# Side-chain swaps in a nanobody against the YcgL domain-containing protein CWE09_05510

The starting design was a nanobody that rested its three complementarity-determining regions (CDRs) on helices and neighbouring loops of CWE09_05510, a YcgL domain-containing protein from Gammaproteobacteria. All structures and outcomes below were model predictions, untested by experiment.

Target sequence: MLCSIYKSLNKADTYLYLPHQELFSELPQTLQQLFTPHTLVTTLKVTPERRFARFQGAELINHIEQDGYFLQLPPTQQDLLTEFKARSQPSKSE

Starting design: QVQLVESGGGLVQAGGSLRLSCAASGYTSSINEMGWYRQAPGKERELVAGILVRPGITYYADSVKGRFTISRDNAKNTVYLQMNSLKPEDTAVYYCAALLGKNFRPKYWGQGTQVTVSS

Folding the sequences together gives this model.
Amino acid sequence: MLCSIYKSLNKADTYLYLPHQELFSELPQTLQQLFTPHTLVTTLKVTPERRFARFQGAELINHIEQDGYFLQLPPTQQDLLTEFKARSQPSKSE
Amino acid sequence: QVQLVESGGGLVQAGGSLRLSCAASGYTSSINEMGWYRQAPGKERELVAGILVRPGITYYADSVKGRFTISRDNAKNTVYLQMNSLKPEDTAVYYCAALLGKNFRPKYWGQGTQVTVSS
Repeated sequence: MLCSIYKSLNKADTYLYLPHQELFSELPQTLQQLFTPHTLVTTLKVTPERRFARFQGAELINHIEQDGYFLQLPPTQQDLLTEFKARSQPSKSE
Repeated sequence: QVQLVESGGGLVQAGGSLRLSCAASGYTSSINEMGWYRQAPGKERELVAGILVRPGITYYADSVKGRFTISRDNAKNTVYLQMNSLKPEDTAVYYCAALLGKNFRPKYWGQGTQVTVSS
């Protein structure tokens, strides 16, 4: 799947993945406002196996199929704690 | 297959406040945005405020920023519009709307609730 990646200049570390054929101007105004202003980072091919820093291509493709886009927000402190606990929690092996 | 029911409209003096509610029922898991639109006589319907269900990002029209607040109770599938510092220009029929799946335009509408702001 070929996707265009937009970076919000309004909210830090916020990215929008949109199928290449979809127009930014057709998005709901809520998303347009979040990405106004924005910059086009790149266009890339996404496969289910492709690895991104915080998700896999399969997750991105599923969101696009469900919602028509994938919105990547910066991780919250709770998200970071959850990830940290999952990686450092062997104690239940007892 | 989604039903939207608005409440909370009425008559209020300028400078006053109202709180609108919109309860969603039916197949609500496919809703990805809810919003409040308004239509004054002789004017086109306009988006006033919107909220993405996941992750709760909000939008406000410039004419209402700082005065109106949209919020959502996820457990009840209900959105609210708190309207403060009301002006006669806010007089309109207010409609709740839901956007589903890949549709970037409202698919379901409520019946509307009248808000009248007197000077």

Numbering ran sequentially along each chain, without an antibody scheme. The binder's Glu33, Leu47, Leu52 and Tyr59 met the target helix around Thr30, while its Pro55 and Leu99 lay against target Leu73 and Pro28, respectively. In CDR3, Phe104 spanned the target's Glu26–Pro28 and Gly68–Tyr69 segments, Lys102 lay by target Glu65 and Asp67, and Arg105 formed a salt bridge with target Glu26. Each candidate was made from, and compared with, the best design so far, called the incumbent.

## Asn32 to Phe

Asn32 to Phe probably left the binder holding the target less tightly, the model indicated, and was discarded. This CDR1 asparagine had grazed target Asp67 and Tyr69. A bulky ring may have suited that polar edge poorly, but the candidate could not be placed reliably.

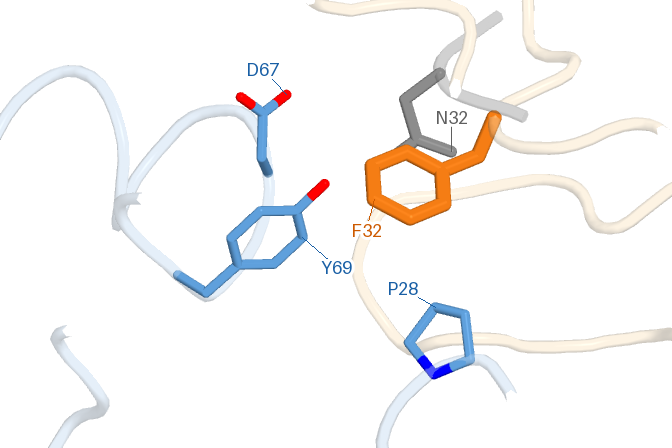
Binder Asn32 to Phe, with the old side chain gray, the new one orange, and target Pro28, Asp67 and Tyr69 blue. These views use one predicted model apiece and draw its polar contacts as dashes; the text goes by what most predictions agree on, which may be fewer bonds.

## Gly50 to Trp

Gly50 to Trp sent predicted binding down against the incumbent. The CDR2 glycine had lain just within reach of target Thr30. No dependable pose emerged, so crowding by the large indole remained an inference.

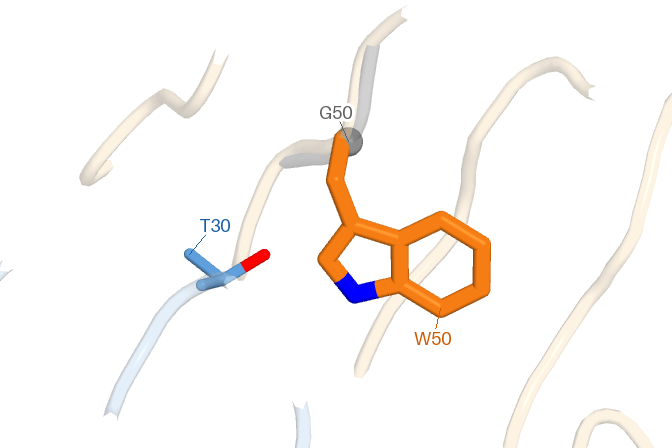
Binder Gly50 to Trp near target Thr30, with the variant laid onto the earlier pose.

## Phe104 to Lys

Under Phe104 to Lys, interaction with the target was predicted to be disfavoured. The ring had packed against target Glu26, Leu27, Pro28, Gly68 and Tyr69. A flexible, charged chain presumably could not replace that broad surface, although its placement was uncertain.

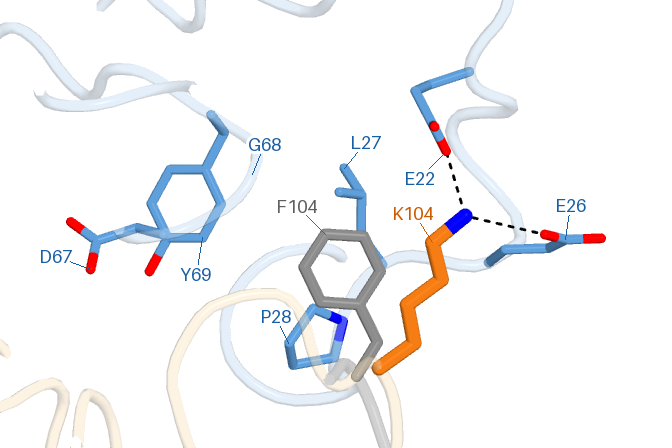
Binder Phe104 to Lys among target Glu26, Leu27, Pro28, Gly68 and Tyr69.

## Gly50 to Ile

Carrying Gly50 to Ile, the binder was expected to bind worse than the incumbent, still the starting design. Like tryptophan, isoleucine gave no trustworthy pose, suggesting little room for a bulky side chain beside target Thr30.

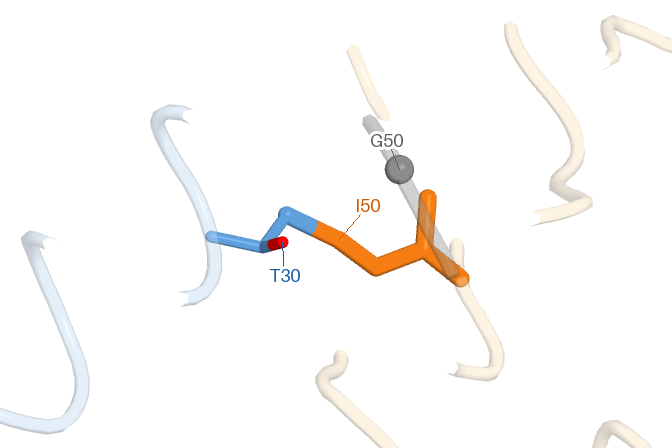
Binder Gly50 to Ile beside target Thr30.

## Ile57 to Val

Where Ile57 to Val was made, predicted affinity climbed, and the candidate became the incumbent. Isoleucine in CDR2 had only brushed target Thr30 and Leu34, whereas valine packed against target Leu34 and Leu73. The backbone of binder Tyr60 also gained a hydrogen bond to target Gln33. The shorter side chain may have let the loop settle closer.

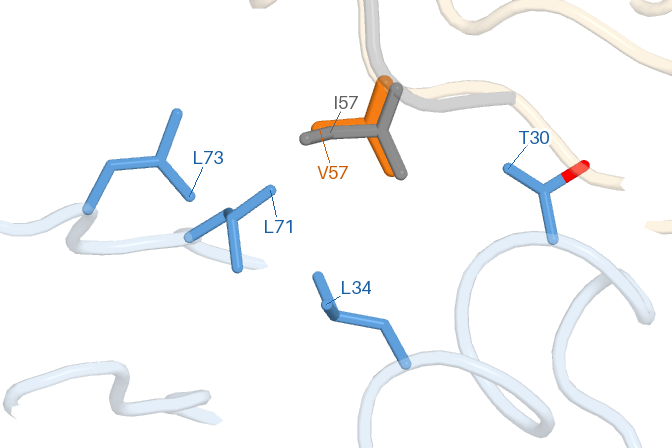
Binder Ile57 to Val with target Thr30, Leu34, Leu71 and Leu73.

## Leu52 to Tyr, Tyr59 to Asp and Lys102 to Glu

Versus the incumbent, Leu52 to Tyr, Tyr59 to Asp and Lys102 to Glu together bound far worse in the model. Leu52 and Tyr59 had covered the target's Thr30 helix, and Lys102 had lain against target Glu65, Asp67 and Gly68. Reversing a charge beside those acids plausibly hurt, but no swap was isolated and no reliable pose was obtained.

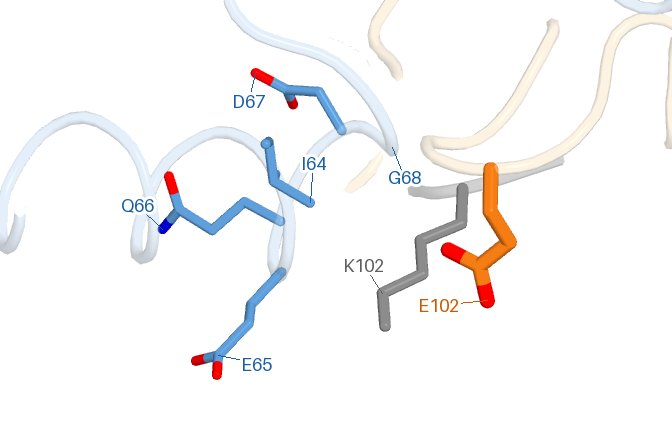
Binder Lys102 to Glu near target Glu65, Gln66 and Asp67, with the variant laid onto the earlier pose.

## Leu99 to Pro, Phe104 to Tyr and Pro106 to Gly

Leu99 to Pro, Phe104 to Tyr and Pro106 to Gly were predicted to leave the binder attached far less tightly. Position 99 lost target Pro28, and Tyr104 retained packing only with target Leu27 and Pro28. Binder Tyr59 and Tyr60 also lost helix contacts, although CDR1 gained hydrogen bonds. Relocating a proline and adding a flexible glycine may have unsettled CDR3.

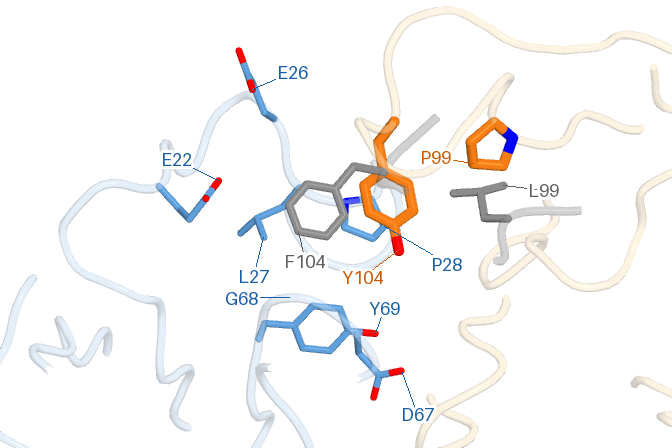
Binder Phe104 to Tyr and Leu99 to Pro with target Glu26, Leu27, Pro28 and Tyr69.

## Arg54 to Gln

Arg54 to Gln brought computed binding down relative to the incumbent. This CDR2 arginine had hydrogen-bonded to target Gln66 and formed a salt bridge with target Asp67. Glutamine, shorter and neutral, kept neither, which likely explained the decline.

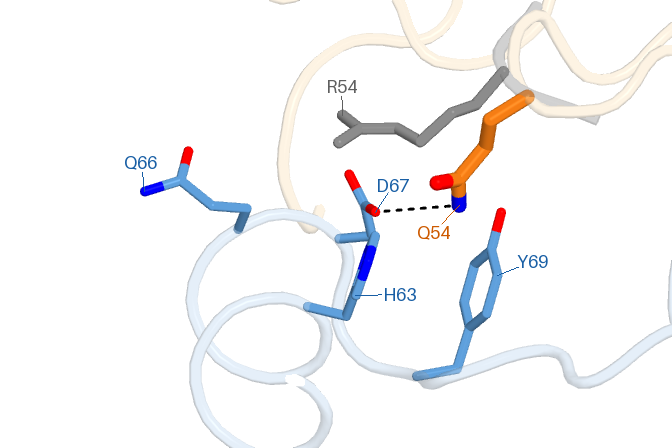
Binder Arg54 to Gln with target His63, Gln66, Asp67 and Tyr69.

## Pro55 to Tyr, Leu99 to Thr and Phe104 to Tyr

Under Pro55 to Tyr, Leu99 to Thr and Phe104 to Tyr, the modelled interaction was favoured, and all three swaps were carried forward. In the incumbent, Pro55 had rested on target Leu71. Tyr55 spread across target His63, Tyr69, Leu71 and Leu73, hydrogen-bonding to His63 and the Leu71 backbone.

Thr99 gave up target Pro28. Tyr104 traded packing against target Glu26 and Gly68 for a hydrogen bond to the target's Asp67 backbone, and binder Asn32 gained one to target Tyr69. The wider reach of Tyr55 offered a plausible explanation, but the swaps were not tested separately.

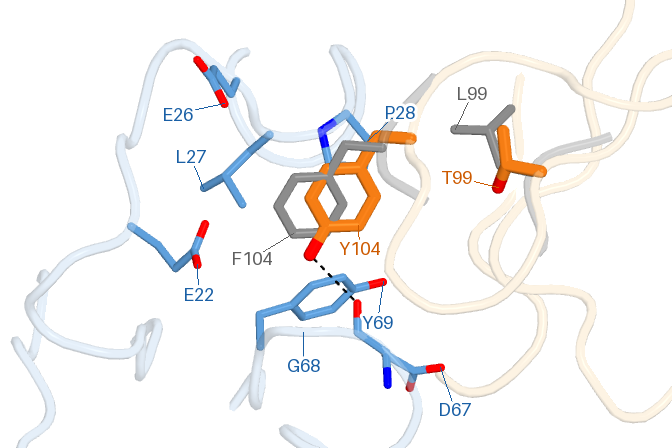
Binder Phe104 to Tyr and Leu99 to Thr with target Leu27, Pro28, Asp67 and Tyr69.

## Asn103 to Arg

Carrying Asn103 to Arg, the binder was predicted to bind far worse than the new incumbent. The CDR3 asparagine had made no lasting contact, and arginine merely skimmed target Glu26. Despite some gains elsewhere, binder Tyr104 and Tyr60 lost their hydrogen bonds to target Asp67 and Gln33, respectively, hinting at an indirect effect on loop shape.

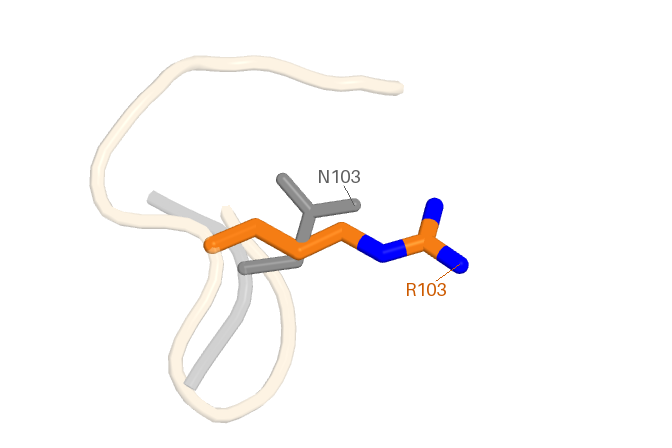
Binder Asn103 to Arg, with no target residue close enough to draw.

## Leu52 to Ile, Tyr59 to Ser and Gly101 to Asn

Where Leu52 to Ile, Tyr59 to Ser and Gly101 to Asn were combined, predicted affinity fell steeply. Ile52 still met target Thr30 and Leu31. Ser59 hydrogen-bonded to target Gln33 but lacked the ring's contacts with target Gln29 and Thr30. In CDR3, Asn101 found no stable partner, and Lys102 lost its packing against target Glu65 and Gly68. Either loop could have been responsible.

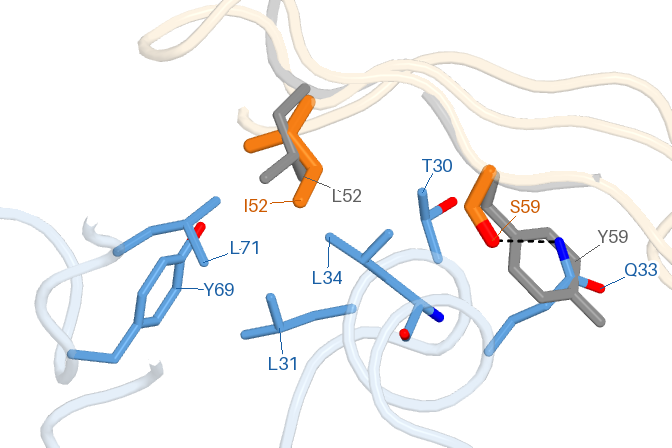
Binder Tyr59 to Ser and Leu52 to Ile near target Thr30, Leu31, Gln33 and Leu34, with the old binder laid onto the new pose.

## Arg54 to Ser

Versus the incumbent, Arg54 to Ser was computed to bind worse. Serine lost the packing against target Gln66 and Asp67, along with the salt bridge. As with glutamine, the result suggested a preference for a long, positive side chain facing that aspartate.

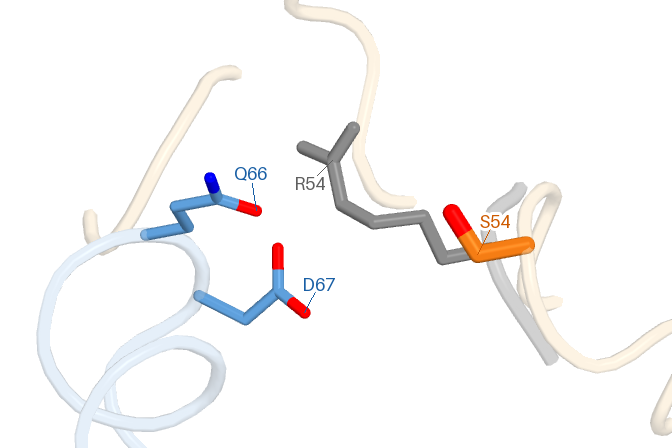
Binder Arg54 to Ser with target Gln66 and Asp67.

## Pro106 to Lys

Pro106 to Lys probably left the binder holding the target more tightly, according to the model, and was kept. Neither residue made steady contact from this CDR3 position, so direct contacts did not explain the gain. Elsewhere, binder Glu33 gained packing against target Pro28 and hydrogen bonds to the backbone of target Gln29 and Thr30, while binder Tyr59 and Tyr60 lost contacts. The nanobody may have reseated on the helix.

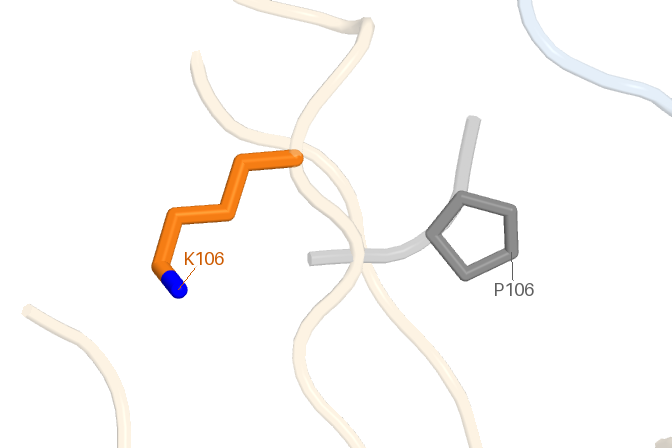
Binder Pro106 to Lys, with the old binder laid onto the new pose and no target residue near enough to draw.

## Ile51 to His

With Ile51 to His, predicted binding stayed about flat, and the incumbent was retained. Both residues only grazed target Thr30, consistent with a marginal role for this CDR2 position at the interface.

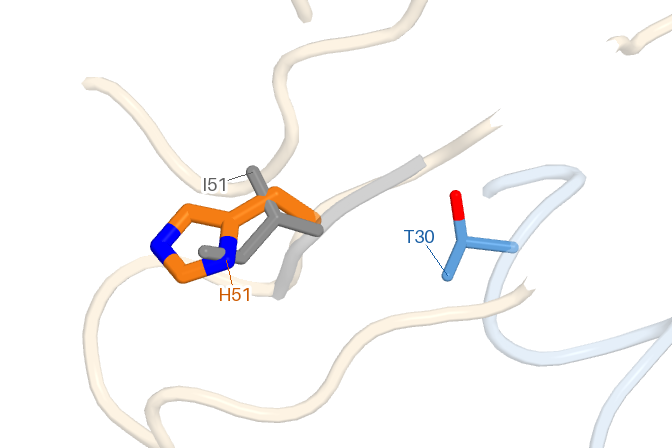
Binder Ile51 to His near target Thr30.

## Asn32 to His

Under Asn32 to His, interaction was expected to be disfavoured. Histidine kept the hydrogen bond to target Tyr69 but lost the one to the target's Asp67 backbone. Binder Tyr55 also parted from target His63, although new hydrogen bonds formed nearby. The compact amide apparently fitted better than either ring tried here.

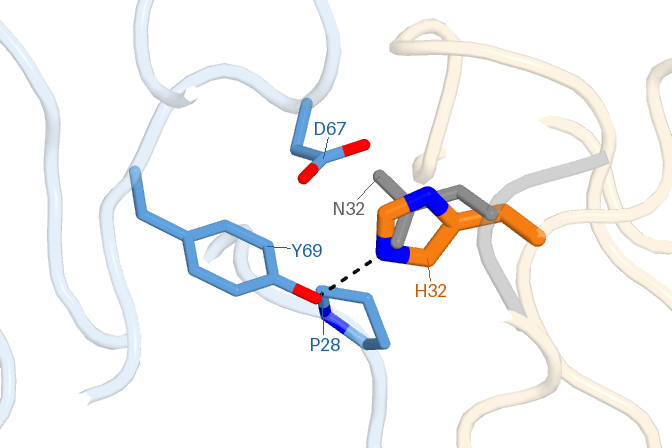
Binder Asn32 to His with target Pro28, Asp67 and Tyr69.

## Leu52 to Ile, Tyr59 to Lys and Arg105 to Lys

Carrying Leu52 to Ile, Tyr59 to Lys and Arg105 to Lys, the binder bound far worse than the incumbent in the model. Ile52 kept the leucine's partners, and Lys105 preserved the salt bridges to target Glu22 and Glu26. Lys59 hydrogen-bonded to target Asn10 instead of Gln33. Binder Tyr55 lost packing against target His63, and binder Tyr104 its bond to target Glu22. These modest changes did not readily explain so large a drop.

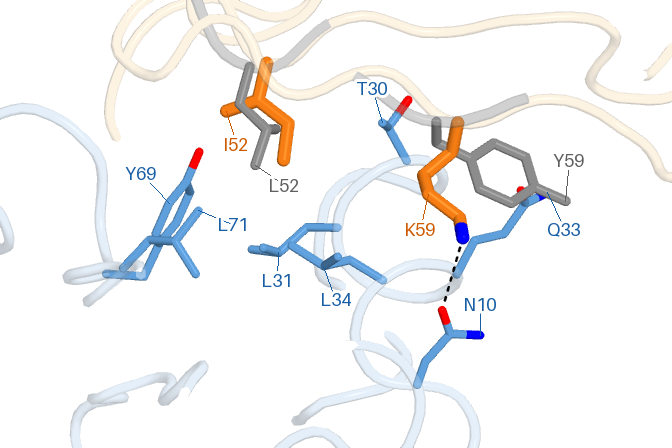
Binder Leu52 to Ile and Tyr59 to Lys with target Asn10, Thr30, Leu31, Gln33 and Leu34.

## Asn32 to Glu, Thr58 to Ser and Gly101 to Phe

Where Asn32 to Glu, Thr58 to Ser and Gly101 to Phe were made, predicted affinity dropped sharply. Glu32 still bonded to target Tyr69 but placed a negative charge beside target Asp67, and binder Arg54 and Tyr55 lost hold of target His63. Ser58 and Phe101 scarcely reached the target. Repulsion was a likely contributor, though it was not isolated.

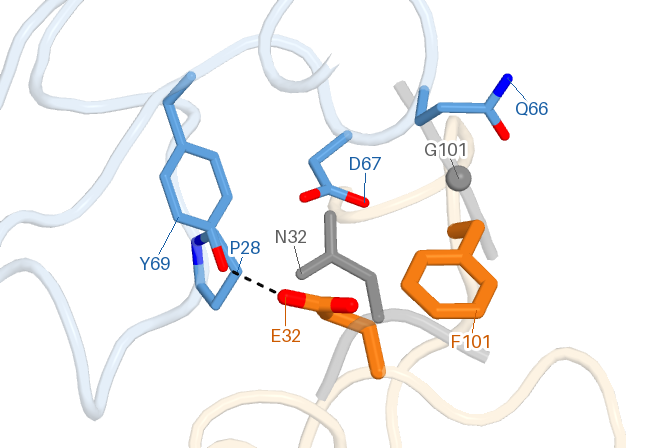
Binder Asn32 to Glu and Gly101 to Phe with target Pro28, Gln66, Asp67 and Tyr69.

## The resulting design and the target's preferences

The best design combined Ile57 to Val, Pro55 to Tyr, Leu99 to Thr, Phe104 to Tyr and Pro106 to Lys. It was predicted to bind far better than the start, with a confidently modelled interface.

Final design: QVQLVESGGGLVQAGGSLRLSCAASGYTSSINEMGWYRQAPGKERELVAGILVRYGVTYYADSVKGRFTISRDNAKNTVYLQMNSLKPEDTAVYYCAATLGKNYRKKYWGQGTQVTVSS

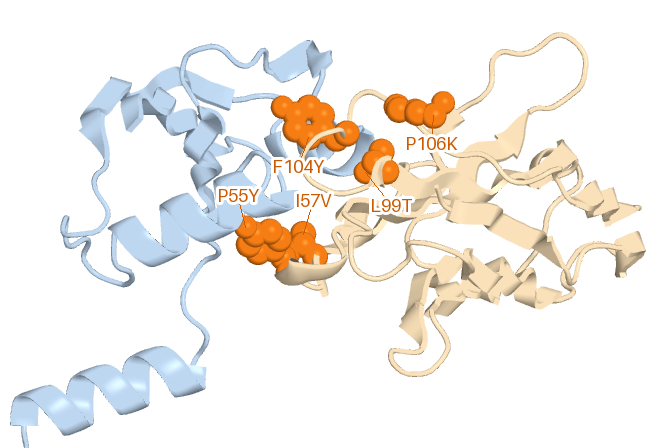
The final complex, with the target pale blue, the binder pale orange and the side chains differing from the start as orange spheres.

The predictions favoured aromatic and aliphatic packing bordered by complementary charge. An aromatic ring at binder position 104 covered target Leu27 and Pro28, while Tyr55 and the small Val57 shared the patch around target Leu73. Along the target's Thr30 helix, the preferred binder offered Glu33 for hydrogen bonds and Leu52 and Tyr59 for packing, although these were never varied alone. The acidic target residues appeared to call for positive partners, with binder Arg54 and Lys102 beside Asp67, and binder Arg105 against Glu22 and Glu26. Position 32 did best as a compact, neutral asparagine, and position 106, off the interface, as lysine.

The predictions argued against bulk at binder positions 32 and 50, lysine at 104, arginine at 103 and shorter, neutral residues at 54. Less certainly, since the evidence came from combined swaps, they also disfavoured acidic side chains near target Asp67.